# Nanobody design against a bacterial DUF4160 domain-containing protein

Target sequence: MPTLLNFDGFKFFFYANDHPPAHVHVLKGDGWAKIDLECLKVVGSSLKPAELKKAVDTVALHQEEFMEKWHEWFSR

Starting nanobody, numbered sequentially: QVQLVESGGGVVQAGGSLRLSCAASGSGVRILSMAWYRQAPGNVRRLVAAIDVLDGSINYEDSVRGRFTISRDNAENTVSLQMNSLKPEDTAIYYCNVAFFDFITGEPLQSWGQGTQVTVSS

This is the structural model for those sequences.
């Protein structure tokens, strides 16, 4: 399972079995998020509001890189 | 670490049904996703169905949609694949797959079952 980034206790990664549309999984402590990579929409989350904002802002900063890695890993 | 025990494979006539089961066990982990893959002779291993444990979303390969049903038993961390209306092209080795977070290493990892043969005769 490819880890994309470790940042401030957040872990950003893909599942090996992920499927379109492109998205990233986030873990922080016992909290989680799933964030769409194309539109940066939160698909689902258990993160507190401040943590979720930080996760979304981080994904936005790395959006192009994460999209490139998605297509590389899933051949799409 | 997660250990996987698969069961339920066998030989069945076309149009028949089988139910595969896979029990996941381990300590110090958080289960993230449970899935079934299959590998037909001369082909690569391909995803059949998956459940995201955290949000409950389910995905199926197009060729099995409407015929196969993936389900999970929360109490025992068991994933099942109910396979109905089986066809000869469903013949493959079926593998259980679990994605998990290991609290000791801090890494997202995965485990594979040893595989169970499903053979659909015409």
């Amino acid at each position: 399972m490819p880890t994309l980034l470790n940042f401030d206790g957040f872990k950003f990664f893909f599942y090996a079995n992920d499927h379109p549309p492109a998205h990233v999984h986030v873990l922080k402590g016992d909290g989680w998020a799933k964030i769409d990579l194309e539109c940066l929409k939160v698909v689902g989350s258990s993160l507190k509001p401040a943590e979720l904002k930080k996760a979304v802002d981080t994904v936005a900063l790395h959006q192009e890189e994460f999209m490139e890695k998605w297509h590389e890993w899933f051949s799409r | 670490q997660v250990q996987l025990v698969e069961s339920g494979g066998g030989v069945v006539q076309a149009g028949g049904s089988l139910r595969l089961s896979c029990a996941a066990s381990g300590s110090g982990v958080r289960i993230l996703s449970m899935a079934w893959y299959r590998q037909a002779p001369g082909n690569v291993r391909r995803l059949v169905a998956a459940i995201d444990v955290l949000d409950g979303s389910i995905n199926y390969e197009d060729s099995v949609r409407g015929r196969f049903t993936i389900s999970r038993d929360n109490a025992e961390n068991t994933v099942s694949l109910q396979m109905n209306s089986l066809k000869p092209e469903d013949t493959a080795i079926y593998y259980c797959n679990v994605a998990f977070f290991d609290f000791i290493t801090g890494e997202p990892l995965q485990s594979w079952g040893q595989g169970t043969q499903v053979t659909v005769s015409s």

All structures and binding effects here are model predictions, and experiments might show something different.

1. L109M in CDR3 is predicted to be neutral, so the starting design remains the current lead. Leucine and methionine both only graze target M1, and exchanging one hydrophobic side chain for another at this edge of the interface appears to matter little.

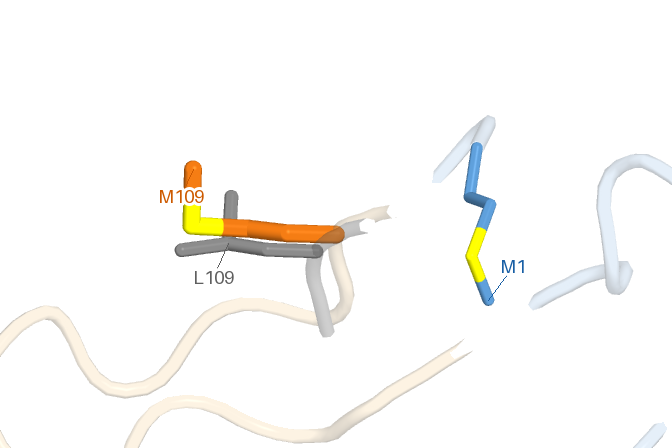
L109M beside target M1, with the old side chain in gray, the new one in orange and the target in blue. Each close-up shows one of several predicted models, with close polar atoms joined by dashes; some don't hold up in repeat predictions, and the text doesn't count them.

2. Q110E in CDR3 has a positive predicted effect, and this variant becomes the current lead. Like the glutamine, the glutamate just brushes target M1 and A16, so the contacts do not explain the gain. The mutation adds negative charge with little change in shape, which suggests a longer-range electrostatic effect.

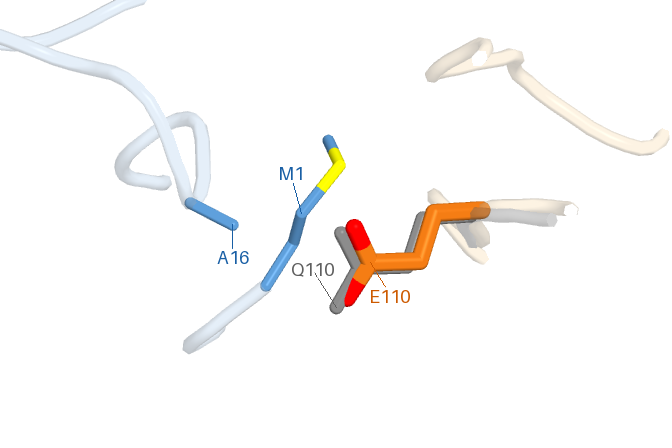
Q110E with target M1 and A16.

3. R30F in CDR1 ranks worse than the current lead and is dropped. The arginine hydrogen-bonds to the backbone of target D30, whereas the phenylalanine rests against target L27. A phenyl ring has no hydrogen-bond donor, and its hydrophobic contact apparently does not make up for the lost polar one.

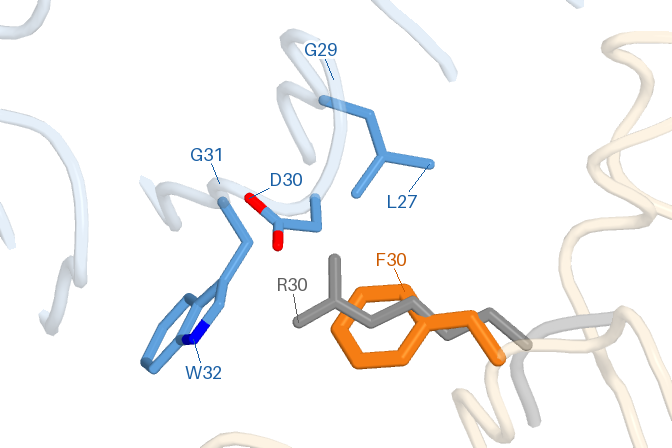
R30F with target L27, G29, D30, G31 and W32.

4. E107G in CDR3 scores level with the current lead and is not kept. The salt bridge to target K11 disappears, leaving a glycine that only skims target T3. Other contacts rearrange: binder R30 settles against target L27 and D30, for example, and binder D52 trades its salt bridge with target K34 for a hydrogen bond to target Y15. The K11 bridge may contribute little, or these shifts may offset its loss.

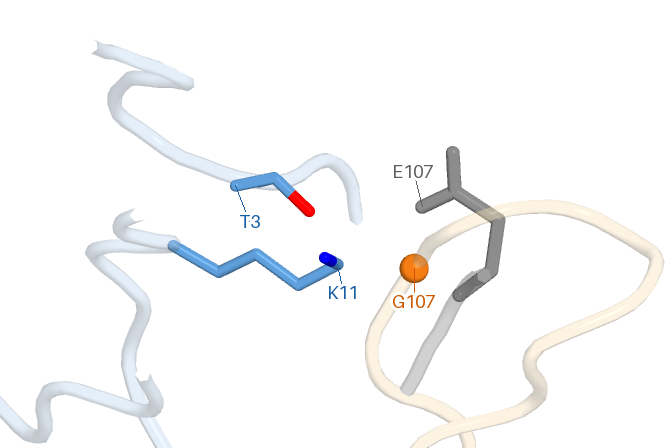
E107G with target T3 and K11.

5. S33D in CDR1 and P108Q in CDR3 are together predicted to be strongly deleterious, and both are discarded. Binder D33 keeps the serine's contact with target Y15 and hydrogen bond to target N17. Binder Q108 still lies against target M1 and F13 and adds a hydrogen bond to target T3, but target K11 loses both the proline's contact and its salt bridge to binder E107. Partly burying a charge or giving up proline's rigidity could each be costly, and this variant cannot separate them.

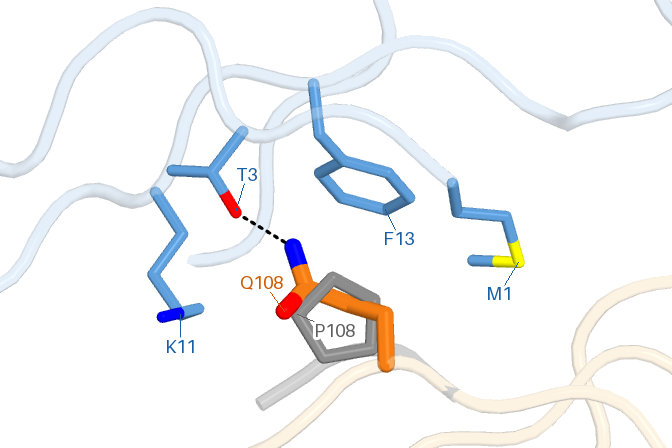
P108Q with target M1, T3, K11 and F13.

6. With L32V in CDR1 and E110I in CDR3, predicted affinity is much lower, so the current lead stands. Binder L32 spans target F13, Y15 and L27, while the shorter valine reaches only Y15. Binder I110 sits more firmly against target M1 but lacks the glutamate's charge. The pose shifts, and despite some new contacts, binder R30 and S33 lose their hydrogen bonds to the target. Poorer hydrophobic coverage and the lost charge are both plausible causes.

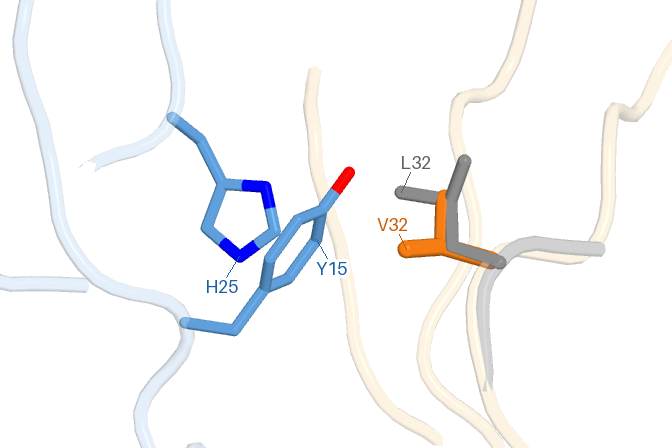
L32V with target Y15 and H25, with the old binder superimposed on the new pose.

7. D52K and S57D, both in CDR2, have a neutral predicted effect and are not carried forward. Before the change, both positions engage target K34, by a salt bridge and a hydrogen bond respectively. Binder K52 stays against target Y15 but now pairs with target D18 and hydrogen-bonds to target N17, while binder D57 bonds to target H19. These new partners may balance the losses, which include binder L32's contact with target F13 and binder E107's bridge to target K11.

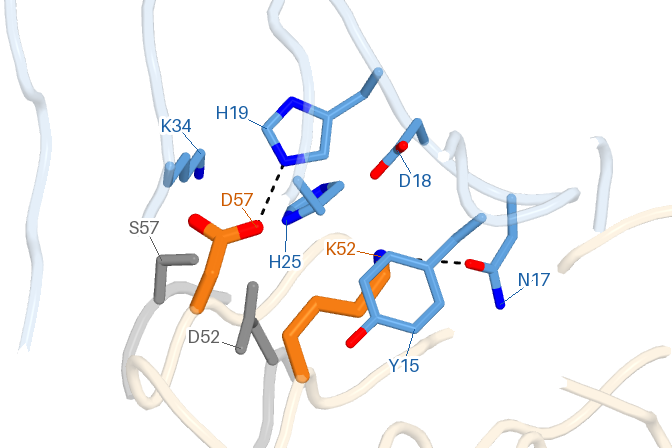
D52K and S57D with target Y15, N17, D18, H19, H25 and K34.

8. L54K in CDR2 combined with G106Y in CDR3 scores far below the current lead and is rejected. Binder residue 54 still touches target W32, and residue 106 keeps its backbone hydrogen bond to target K11, although binder D52 loses contact with target Y15. A charged lysine may suit the tryptophan's surroundings less well than leucine, or tyrosine may strain the loop. Neither mutation can be singled out.

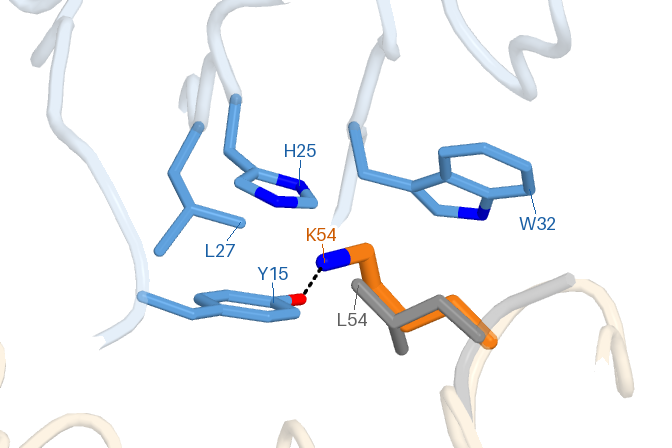
L54K with target Y15, H25, L27 and W32.

9. For D55S in CDR2 with E110N in CDR3, the predicted effect is strongly negative, and neither is kept. Serine preserves the contact with target W32 but cannot form the aspartate's salt bridge to target K34, which also loses its hydrogen bond to binder S57. Binder N110 makes closer contact with target M1. Each mutation removes a negative charge, so the cost could come from either position or both.

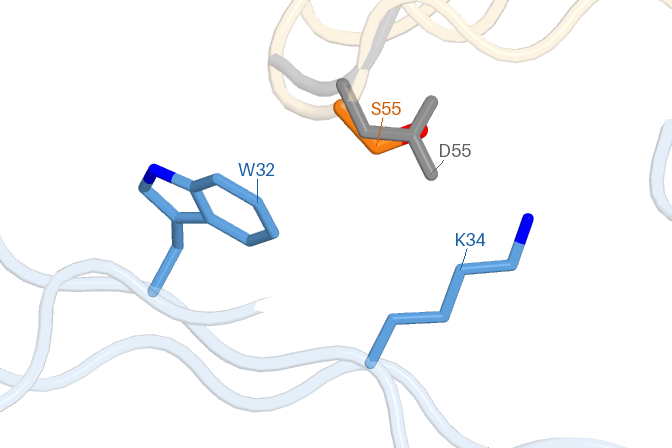
D55S with target W32 and K34.

10. A99E in CDR3 is predicted to be beneficial and joins Q110E in the current lead. Alanine touches only target M1. The longer glutamate also reaches target Y15 and A16, and hydrogen-bonds to the backbone of target A16 and N17 and to the N17 side chain. Binder D52 gains a hydrogen bond to target Y15 as well. The carboxylate probably helps by accepting hydrogen bonds from a target loop that alanine leaves unengaged.

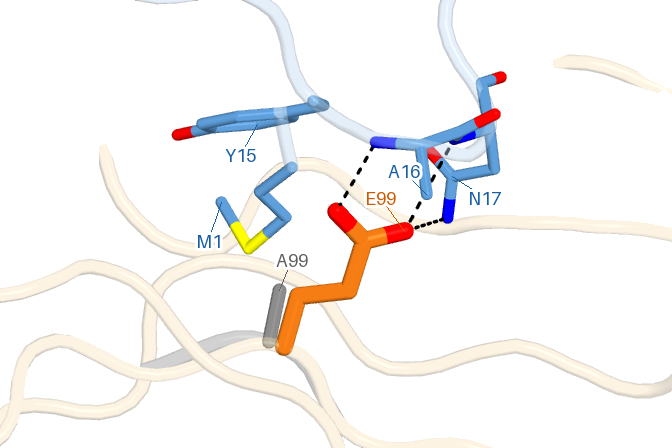
A99E with target M1, Y15, A16 and N17.

11. G106Q in CDR3 leaves predicted affinity about the same, and the current lead is unchanged. Both residues hydrogen-bond to target K11 through their own backbone, which may be why adding this side chain makes little difference.

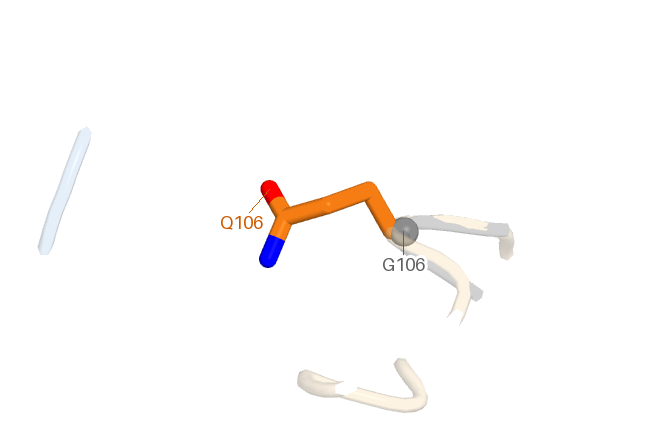
G106Q, with no target residue near enough to be drawn.

12. The variant with L32M in CDR1 and L54Y in CDR2 ranks worse and is set aside. Binder M32 keeps its contacts with target F13 and Y15 but exchanges target L27 for M1. Binder Y54 touches target L27 as well as W32. Meanwhile, binder D55 loses contact with target W32, and binder D52 loses its hydrogen bond to target Y15. The larger ring may displace its CDR2 neighbors, though this pair alone cannot show which mutation is responsible.

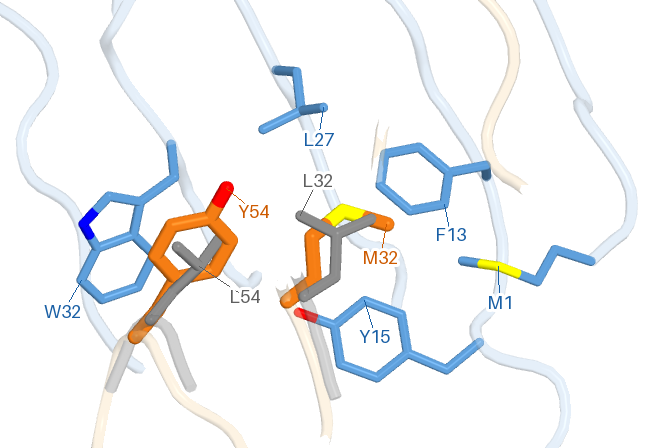
L32M and L54Y with target M1, F13, Y15, L27 and W32.

13. L54I in CDR2 gives much lower predicted affinity, so leucine stays. Isoleucine still meets target W32, but binder D55 loses its contact with that ring, and binder S57 no longer hydrogen-bonds to target K34. The two side chains match in size and are similarly hydrophobic, so shape is the likely cause: branching next to the backbone may alter how CDR2 sits on the target.

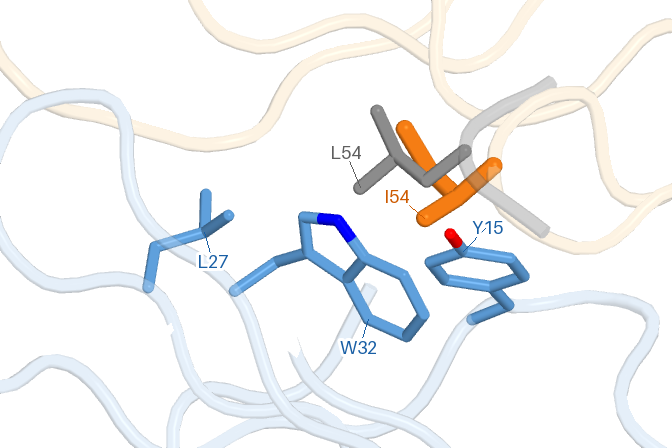
L54I with target Y15, L27 and W32.

14. L32M in CDR1, now on its own, is predicted to be neutral and is not adopted. Methionine covers target F13, Y15 and L27 as leucine does, keeps the backbone hydrogen bond to Y15, and also reaches target M1. Binder F101 gains contacts while binder G106 and P108 lose some. The result suggests that the decline in variant 12 comes from L54Y, alone or in combination with the methionine.

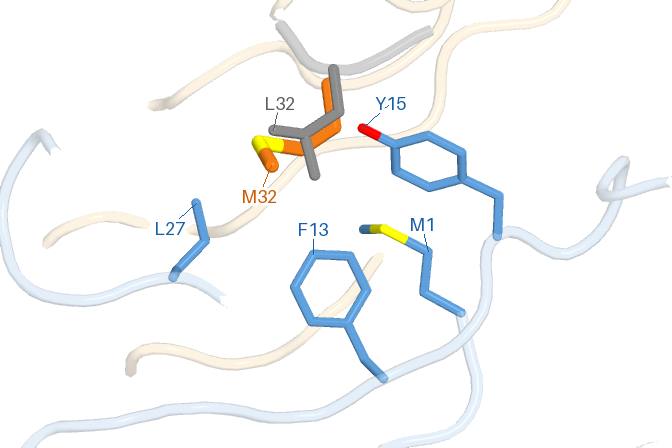
L32M with target M1, F13, Y15 and L27.

15. A35K in CDR1 ranks far worse than the current lead and is discarded. Alanine only grazes target N17, while lysine hydrogen-bonds to its backbone. Binder Y37 also gains contact with that asparagine, but binder S33 loses its hydrogen bond to it and binder L47 no longer touches it. The bond from binder S57 to target K34 goes too. A long, charged side chain probably crowds this site at a cost that outweighs the new bond.

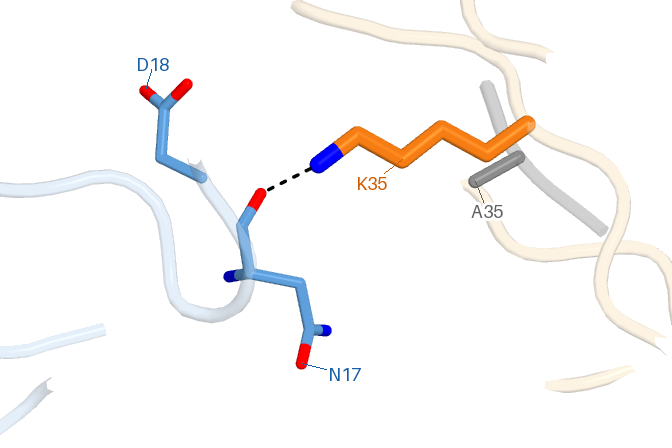
A35K with target N17 and D18.

16. I31P in CDR1 together with G106Q in CDR3 scores above the current lead, and both are kept. Binder residue 31 makes no stable target contact before or after, and binder Q106 retains the backbone hydrogen bond to target K11. Since G106Q alone is neutral in variant 11, the gain seems to depend on I31P, by itself or through the pairing. The contacts do not explain it, though proline may hold CDR1 in a suitable conformation.

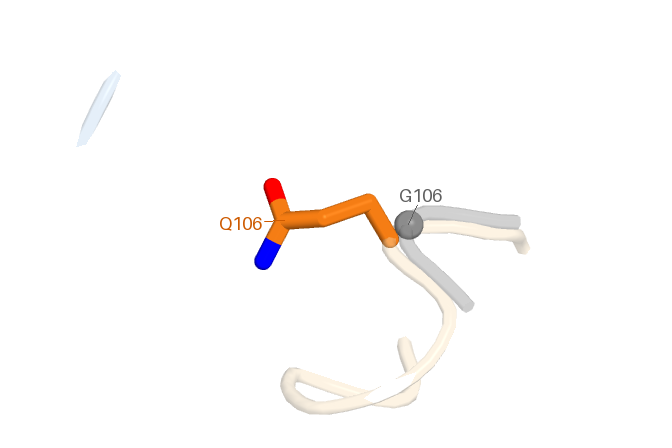
G106Q in the double mutant, with no target residue close enough to show.

The best design overall carries I31P, A99E, G106Q and Q110E. It ranks far better than the starting nanobody, and its interface is predicted with confidence.

Final sequence: QVQLVESGGGVVQAGGSLRLSCAASGSGVRPLSMAWYRQAPGNVRRLVAAIDVLDGSINYEDSVRGRFTISRDNAENTVSLQMNSLKPEDTAIYYCNVEFFDFITQEPLESWGQGTQVTVSS

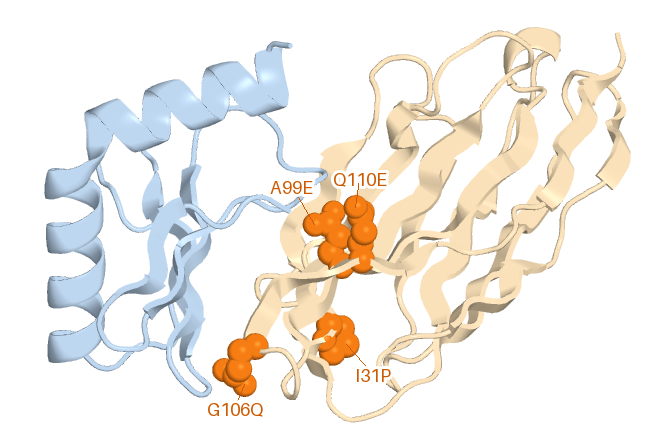
The final complex, with the target in pale blue, the binder in pale orange and the side chains that differ from the start as orange spheres.

The predictions favor a binder that covers the target's hydrophobic residues and surrounds them with polar, often acidic, contacts. At binder position 32, leucine or methionine is long enough to span target F13, Y15 and L27. At binder position 54, leucine is preferred against target W32. Glutamate is favored at binder position 99, where it hydrogen-bonds to target A16 and N17, and at the peripheral position 110. Binder R30 supplies a hydrogen bond to the target backbone, and proline appears useful beside it at position 31.

Binder D52, D55 and S57 engage target K34, although the D52K and S57D pair finds other partners at no predicted cost. Binder F101 and P108 lie against target K11, whose salt bridge to binder E107 appears dispensable.

The predictions argue against phenylalanine at binder position 30, lysine at 35, and isoleucine or probably tyrosine at 54. Shortening binder L32 or removing the charge of D55 or E110 also looks risky, as do S33D, P108Q, L54K and G106Y, but that evidence comes only from paired mutations.